A helix crowded with aromatic side chains, next to a patch of mixed charges, posed two chemical tasks at once: to cover greasy rings, and to meet polar groups that pay a price for leaving water. This site belonged to cytokinin riboside 5'-monophosphate phosphoribohydrolase from the Bacteroidota/Chlorobiota group, and the binder was a helical miniprotein of 79 residues.

Target sequence: MCYYYFFLKELNKRIAVFCASSRKTQELYLTEAYNLGAEIARRGDVLVFGAGSTGLMGSLSDGALAAGGKVIGIIPSFMMELEWGRNDLYRLEITNSMEERKERMIDGSDAIVVLPGGNGTMDEFYQVLTMKRLGQYLNPIVVVNVNGFYDSWVEFMQHTVRENFMSEEHMTMFTVVNSPGEVYDAINNSPTWDTDSINRARL

Starting binder: SRRRRREVEDRAVPILAADPEFDRALRRLMAALARNRAAGERLNSPEVRALRARLRELYARIMRGAPDGEAIARYLRDN

In silico complex, binder last:
Amino acid sequence: MCYYYFFLKELNKRIAVFCASSRKTQELYLTEAYNLGAEIARRGDVLVFGAGSTGLMGSLSDGALAAGGKVIGIIPSFMMELEWGRNDLYRLEITNSMEERKERMIDGSDAIVVLPGGNGTMDEFYQVLTMKRLGQYLNPIVVVNVNGFYDSWVEFMQHTVRENFMSEEHMTMFTVVNSPGEVYDAINNSPTWDTDSINRARL
Amino acid sequence: SRRRRREVEDRAVPILAADPEFDRALRRLMAALARNRAAGERLNSPEVRALRARLRELYARIMRGAPDGEAIARYLRDN
């Protein structure tokens, strides 16, 4: 019966998280990353991340591991030394390029969660947004607006709609929440994104 | 691996379907989701959250009590 398979699929999702590894960030960002990792683990889900041991990446994975969660890190070989890649994870996947890292983080994920970050985080975020716009990724994308970090970005995205580079329907490709505690509700209530959505959104 | 996971799910489904309490709770969950969708309401209502939590509790109990159930549950948790 399809209902039983629906339940079994909900038991352990792969939650991919994009975030920074920079060290000198505010303590609030580190705390919220830790709380997100812990929540993913408590839900029985698998955290997939960039394998870094510092900054938000370090705090995120610490939270998941402390709560007994399974954590998969994905990192290119040349970055293991540069970012002090973790080796205490459930699984570590070494890639040959940044492009492969992004592909493996996105592929097979049941949701993407975006924490505060810089260029690298935005690169990952816009890749999955572009994929979703094109129908190549159909699962939820949740942006965690810790301390208003993404307020200016939300305004910029609204500006792209005003200038007809994006449509209002494109703004439903992602959900903005204010804290890690809201992430799962956002995942579970995410609008359907399918061929009808893509057609309605097309400019 | 997706084929292998489905083969293991195929083993879990009869175990879960044989438990009337699990079957009843699952049917209530699916009905609640359908009602919420039809009404244009939030899918993950308090009722849905409670049913999901109940189903996870029942799943754990049922699989602990079934022959090979712990091995099946471990596989599904890990894959």

Nothing was measured in a laboratory; both the structures and the effects of the mutations were computed. Each mutant was made from, and compared with, the best binder so far, called the incumbent. Residues belong to the binder unless marked as the target's.

The first mutant was p.Asp23Ile + p.Arg27His + p.Leu76Phe. In helix 2, Asp23 had hydrogen-bonded to target Tyr4 and Arg27 had lacked a steady partner; in helix 4, the Leu76 backbone had bonded to target Asn12. Predicted binding was about unchanged. In a shifted pose, His27 met target Tyr3 and Phe76 covered target Leu8 and Leu11, perhaps offsetting the lost bond to target Tyr4. The starting design stayed the incumbent.

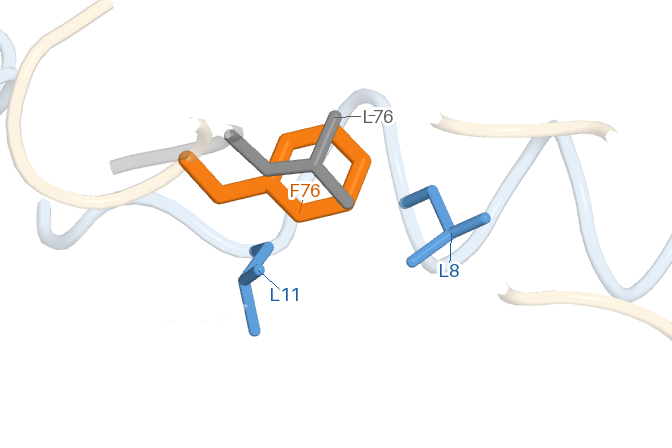
The mutation p.Leu76Phe beside target Leu8 and Leu11, with the old side chain gray, the new one orange and target residues blue. These views use one predicted model apiece and draw its polar contacts as dashes; the text follows the consensus of the predictions, so the two can differ.

In p.Val13Phe + p.Asp23Phe + p.Arg77Tyr, three rings were introduced. Val13 of helix 1 had rested against target Tyr4 and Tyr5, Asp23 had bonded to the former, and Arg77 of helix 4 had lain near target Lys70, its backbone bonded to target Asn12. This was a poorer predicted binder, with no reliable docking geometry. Extra rings may have crowded the target's tyrosines.

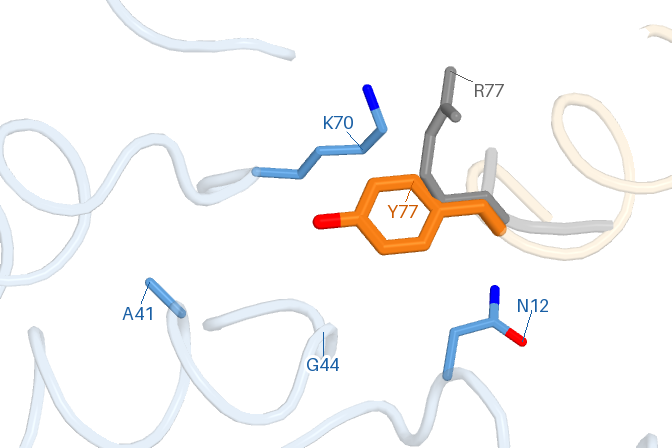
The site of p.Arg77Tyr, with target Asn12, Ala41, Gly44 and Lys70.

Two leucines changed in p.Leu16Glu + p.Leu26Ile. Leu16 of helix 1 had covered target Tyr4 and Leu8, and Leu26 of helix 2 target Tyr3 and Tyr4. The pair was predicted to diminish binding greatly, and the complex became uncertain. Burying a carboxylate is costly, although the branching of isoleucine could also have disturbed the fit.

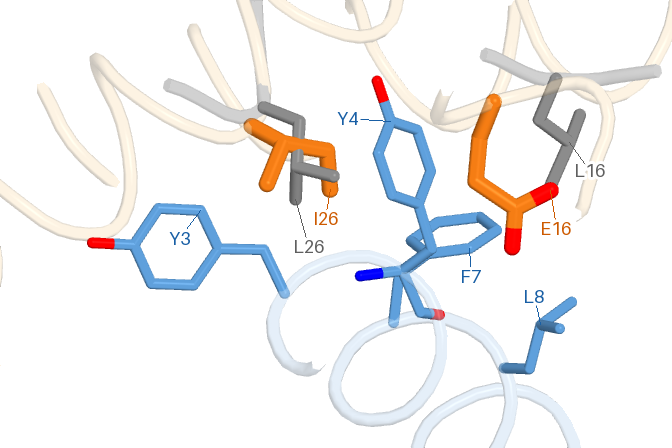
The pair p.Leu16Glu + p.Leu26Ile among target Tyr3, Tyr4, Phe7 and Leu8.

The mutant p.Leu16Val + p.Leu76Ile altered the leucine on target Tyr4 and Leu8 and the one whose backbone held target Asn12. It was neither a better nor a poorer predicted binder. The pose moved, Val16 kept only target Tyr4, and Ile76 grazed target Leu8 and Leu11. Position 16 apparently tolerated a smaller nonpolar group.

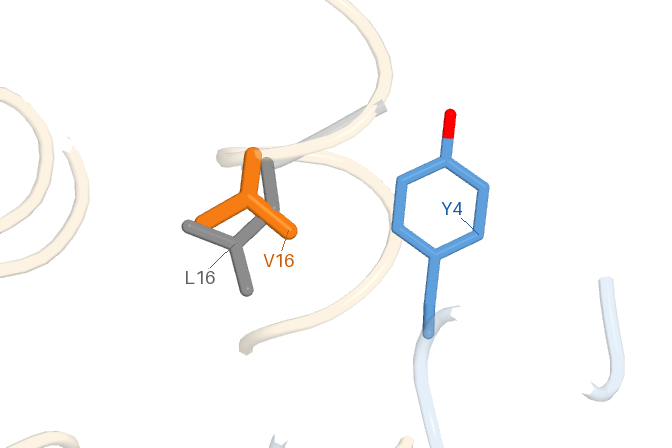
A view of p.Leu16Val against target Tyr4.

Three arginines were replaced in p.Arg5Glu + p.Arg6Tyr + p.Arg52Gln. From helix 1, Arg5 had hydrogen-bonded to the target's Leu8 backbone and Asn12, and Arg6 had leaned on target Tyr5; from helix 3, Arg52 had formed a salt bridge with target Glu10. A poorer predicted binder resulted, with no dependable placement. Losing several polar links together was a plausible cause.

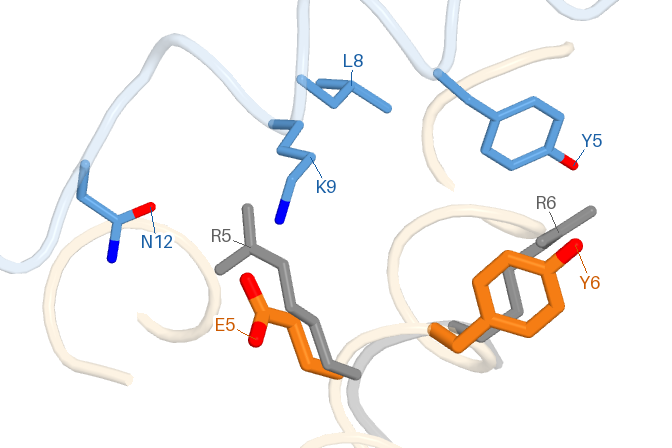
The mutations p.Arg5Glu + p.Arg6Tyr near target Tyr5, Leu8, Lys9 and Asn12.

Next came p.Arg42Pro + p.Ala73Gln. The binder's loop residue Arg42 had paired with target Asp185 and touched target Asn189, whereas Ala73 of helix 4 had no regular contact. Binding was predicted to stay much the same. Pro42 only brushed target Asn189 and Gln73 found no partner, suggesting that this salt bridge contributed little.

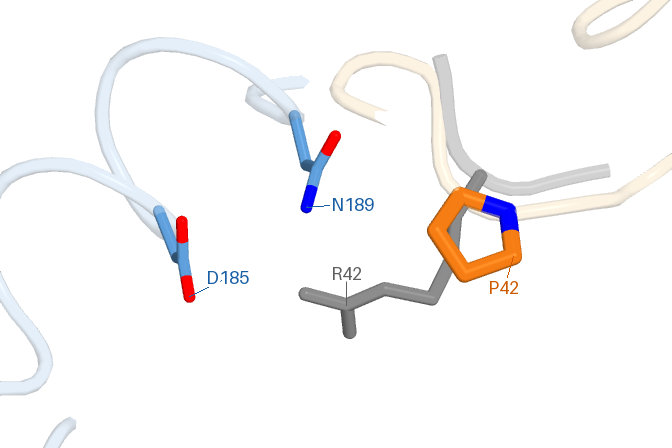
The site of p.Arg42Pro, with target Asp185 and Asn189.

In p.Phe22Val + p.Asn79Phe, one ring was removed and another added. Phe22 of helix 2 had nestled against target Tyr4 and Phe7, while the terminal Asn79 had scarcely reached target Asn12. These mutations were predicted to diminish binding. No trustworthy pose emerged, but valine may have been too short to span both target rings.

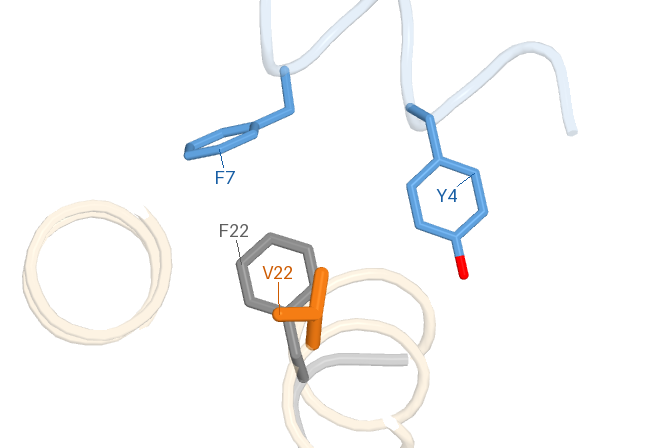
A view of p.Phe22Val beside target Tyr4 and Phe7.

The combination p.Arg52Glu + p.Leu55Tyr + p.Leu76Ile involved the bridge to target Glu10, a helix 3 leucine lying on target Phe7, and a backbone partner of target Asn12. It gave a far poorer predicted binder that could not be placed with confidence. Since Ile76 had been tolerated before, repulsion between glutamates or crowding by Tyr55 seemed likelier causes.

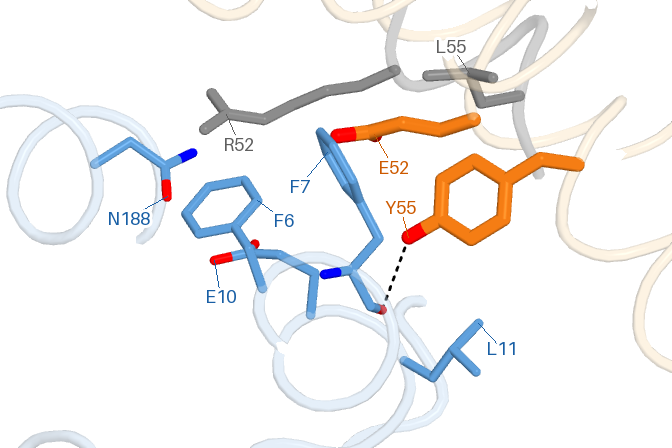
The mutations p.Arg52Glu + p.Leu55Tyr with target Phe6, Phe7, Glu10 and Leu11.

In p.Arg49Tyr + p.Arg52Val + p.Asp78Thr, three charges were removed. Arg49 of helix 3 had lacked a stable contact, Arg52 had paired with target Glu10, and Asp78 of helix 4 had paired with target Lys70 while its backbone bonded to target Tyr90. Predicted binding diminished and the pose was unresolved, possibly because two salt bridges went at once.

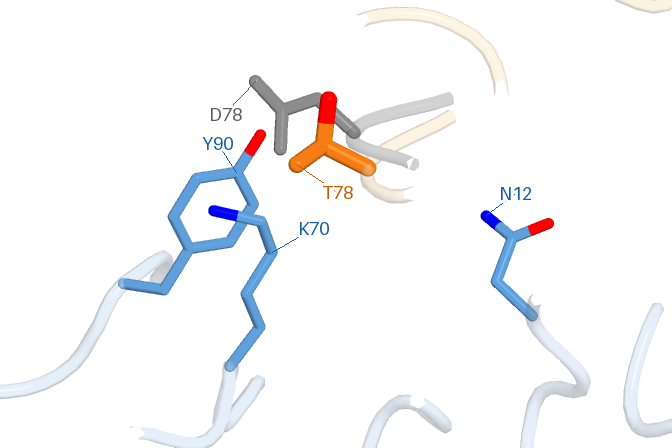
The site of p.Asp78Thr, with target Asn12, Lys70 and Tyr90.

The mutant p.Arg5Lys + p.Leu16Met + p.Arg52His changed, respectively, the partners of the target's Leu8 and Asn12, its Tyr4 and Leu8, and its Glu10. It was a comparable predicted binder and was not kept. In an altered pose, Met16 reached target Tyr4, Phe7 and Leu8, Lys5 approached the like-charged target Lys70, and His52 hardly met target Glu10. The Arg52 bridge thus seemed dispensable in this setting.

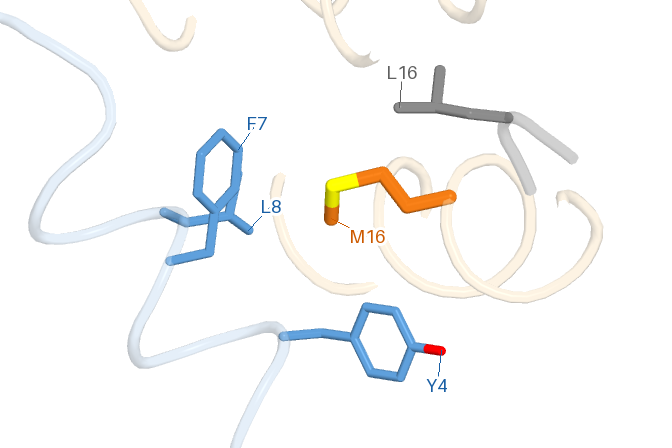
A view of p.Leu16Met against target Tyr4, Phe7 and Leu8.

With p.Asp10Tyr + p.Val13Phe + p.Leu26Met, every change faced the target's tyrosines. Asp10 of helix 1 had hydrogen-bonded to target Tyr5, Val13 had touched target Tyr4 and Tyr5, and Leu26 target Tyr3 and Tyr4. Binding was predicted to diminish sharply, leaving no credible pose. Two new rings a helical turn apart may have overfilled this surface.

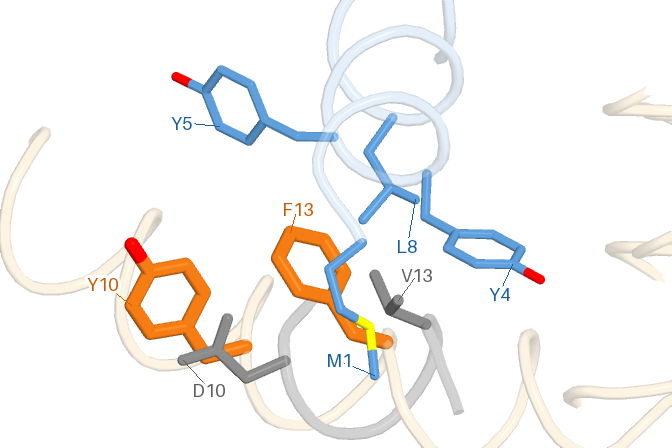
The mutations p.Asp10Tyr + p.Val13Phe near target Met1, Tyr4, Tyr5 and Leu8.

Both mutations of p.Glu9Ser + p.Ala12Ile lay in helix 1, where Glu9 had stretched across target Tyr5 and Leu8, and Ala12 had touched that same leucine. The mutant was a poorer predicted binder of uncertain orientation. Serine may have surrendered the packing of glutamate's carbon chain, or isoleucine may have needed too much room.

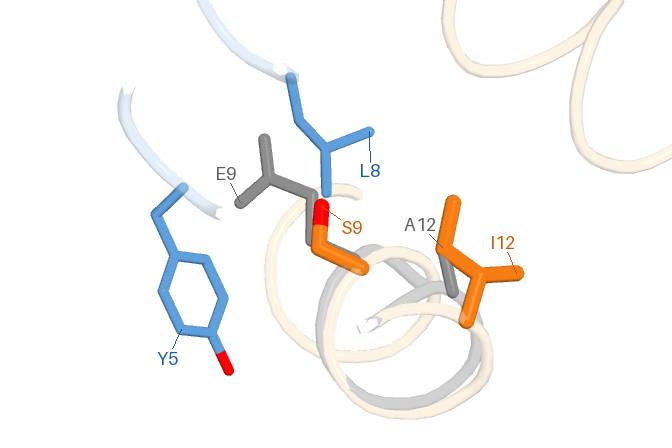
The pair p.Glu9Ser + p.Ala12Ile beside target Tyr5 and Leu8.

Then came p.Arg6Met + p.Phe22Trp + p.Asp78Glu. Arg6 had contacted target Tyr5, Phe22 target Tyr4 and Phe7, and Asp78 target Lys70 and Tyr90. This was a much poorer predicted binder, without a settled pose. Tryptophan preserved aromaticity and glutamate preserved charge, so their greater size may have mattered, though the loss of Arg6 could not be excluded.

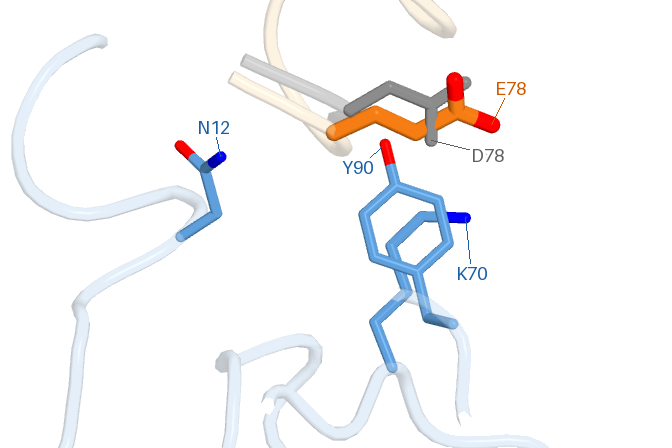
The site of p.Asp78Glu, with target Asn12, Lys70 and Tyr90.

The mutations p.Asn44Asp + p.Ala53Ile + p.Arg77Val were spread over three segments. Asn44, in a loop, had contacted target Asn188 and Asn189; Ala53 of helix 3 had no lasting partner; and Arg77 had bonded through its backbone to target Asn12, close to the positive target Lys70. Together they were predicted to boost binding, and this mutant became the incumbent. Asp44 formed a salt bridge with target Arg43, despite lying near target Asp185, and Val77 settled against target Asn12, Lys70 and Tyr90. Ile53 made no steady contact. The new ion pair and relief of repulsion at position 77 may both have helped.

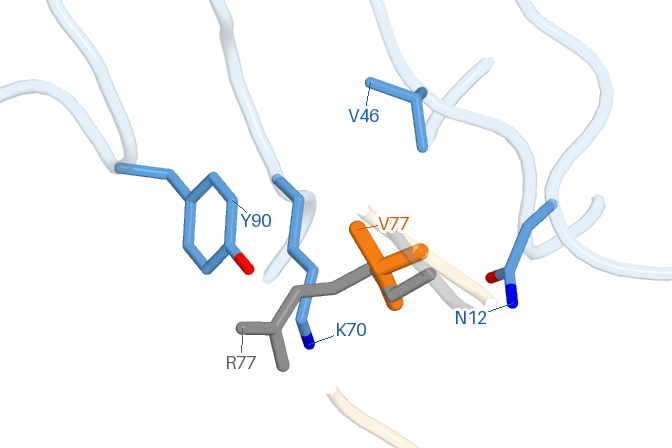
A view of p.Arg77Val among target Asn12, Val46, Lys70 and Tyr90.

On that background, p.Val13Ala + p.Tyr59Asp replaced the valine on target Tyr4 and Tyr5 and a helix 3 ring that had covered target Phe7 and Leu11. The result was a far poorer predicted binder with no reliable pose. Both mutations removed nonpolar surface, and aspartate probably brought charge into greasy surroundings.

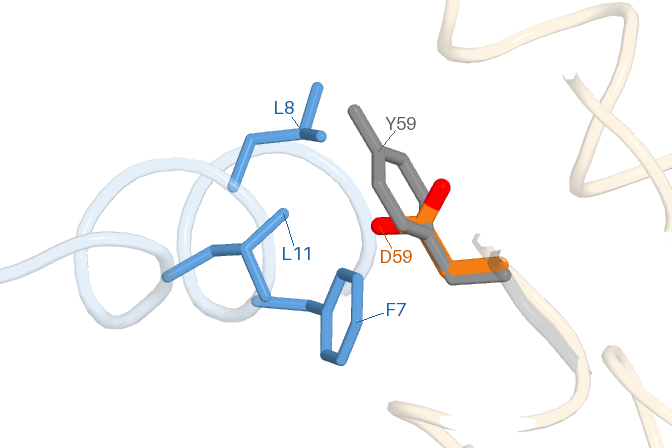
The mutation p.Tyr59Asp beside target Phe7, Leu8 and Leu11.

The mutant p.Arg42Pro + p.Arg74Asn + p.Leu76Phe followed. In the incumbent, binder Arg42 had paired with target Asp185, Arg74 of helix 4 had lain on target Tyr90, and Leu76 had skimmed target Leu8 and Asn12. Predicted binding hardly moved, so the incumbent stood. Phe76 engaged target Leu8 and Leu11, perhaps balancing the lost bridge and the faint contact of Asn74 with target Tyr90.

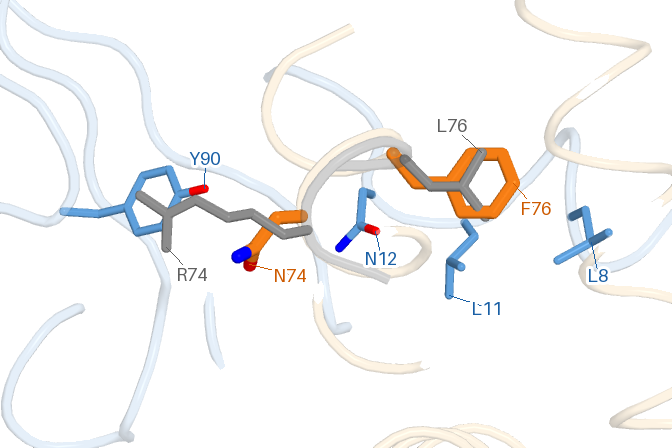
The mutations p.Arg74Asn + p.Leu76Phe with target Leu8, Leu11, Asn12 and Tyr90.

In p.Ala17Ser + p.Arg56Val, helices 1 and 3 each changed. Ala17 had touched target Tyr4, while Arg56 had lain against the target's Leu11, Arg43 and Gly44 and bonded to the backbone of its Arg42 and Arg43. This far better predicted binder became the incumbent. Ser17 stayed on target Tyr4, Val56 fitted against target Arg43 and Gly44, and Ile53 now reached target Arg42. Removing a long cation beside two target arginines plausibly eased the fit, although neither mutation was tested alone.

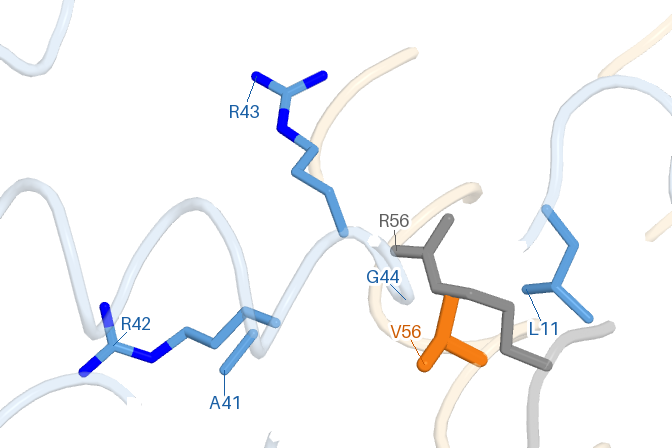
The site of p.Arg56Val, with target Leu11, Ala41, Arg42, Arg43 and Gly44.

The pair p.Val13Ile + p.Arg52Asn was made on this design. Val13 had still touched target Tyr4 and Tyr5, while Arg52 had come to pair with target Asp45 and to lie along target Glu10 and Arg43, bonding to their backbones. The mutations were predicted to diminish binding greatly, and no firm pose remained. Asparagine probably could not span that network, and isoleucine may have crowded the tyrosines.

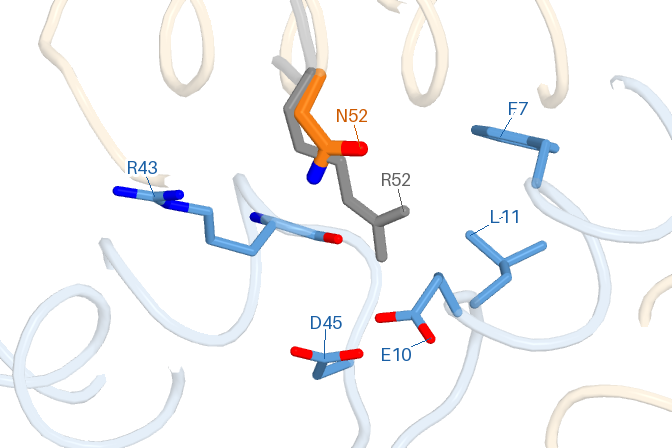
A view of p.Arg52Asn near target Glu10, Arg43 and Asp45.

The best design overall therefore carried p.Ala17Ser + p.Asn44Asp + p.Ala53Ile + p.Arg56Val + p.Arg77Val. It was a far better predicted binder than the start, with a confidently modelled interface.

Final binder: SRRRRREVEDRAVPILSADPEFDRALRRLMAALARNRAAGERLDSPEVRALRIRLVELYARIMRGAPDGEAIARYLVDN

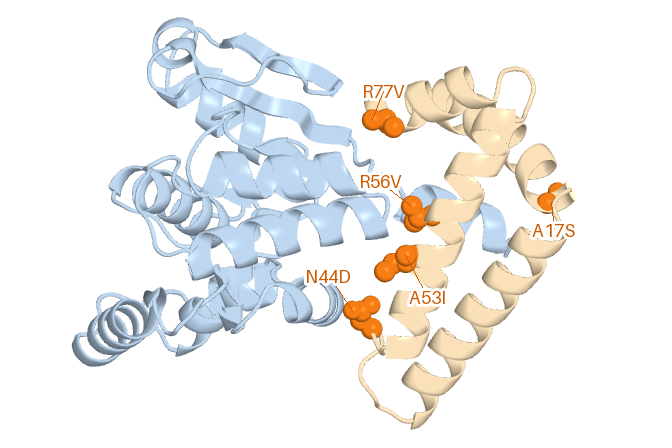
The whole final complex, with the target pale blue, the binder pale orange and side chains that differ from the start as orange spheres.

The predictions favored a closely fitted, largely nonpolar cover for the target's stretch from Tyr3 to Leu11. Val13, Leu16, Phe22, Leu26, Met30, Leu33, Leu55 and Tyr59 supplied it, helped by packing from Glu9 and by hydrogen bonds from Asp10 and Asp23 to the target's tyrosines. Positions 16 and 76 accepted other hydrophobic residues. Every mutant altered at 13, 22 or 26 was a poorer predicted binder, though always alongside other mutations.

Around the target's basic Arg42, Arg43 and Lys70, the predictions favored compact nonpolar side chains at binder positions 53, 56 and 77 and an acid at 44, with Arg52 and Asp78 retained to pair with target Asp45 and Arg91. They argued against acids at 16 or 59, resized side chains at 13 or 22, and arginines at 56 or 77 facing the target's own positive charges. All of these preferences were inferred from mutations made in combination.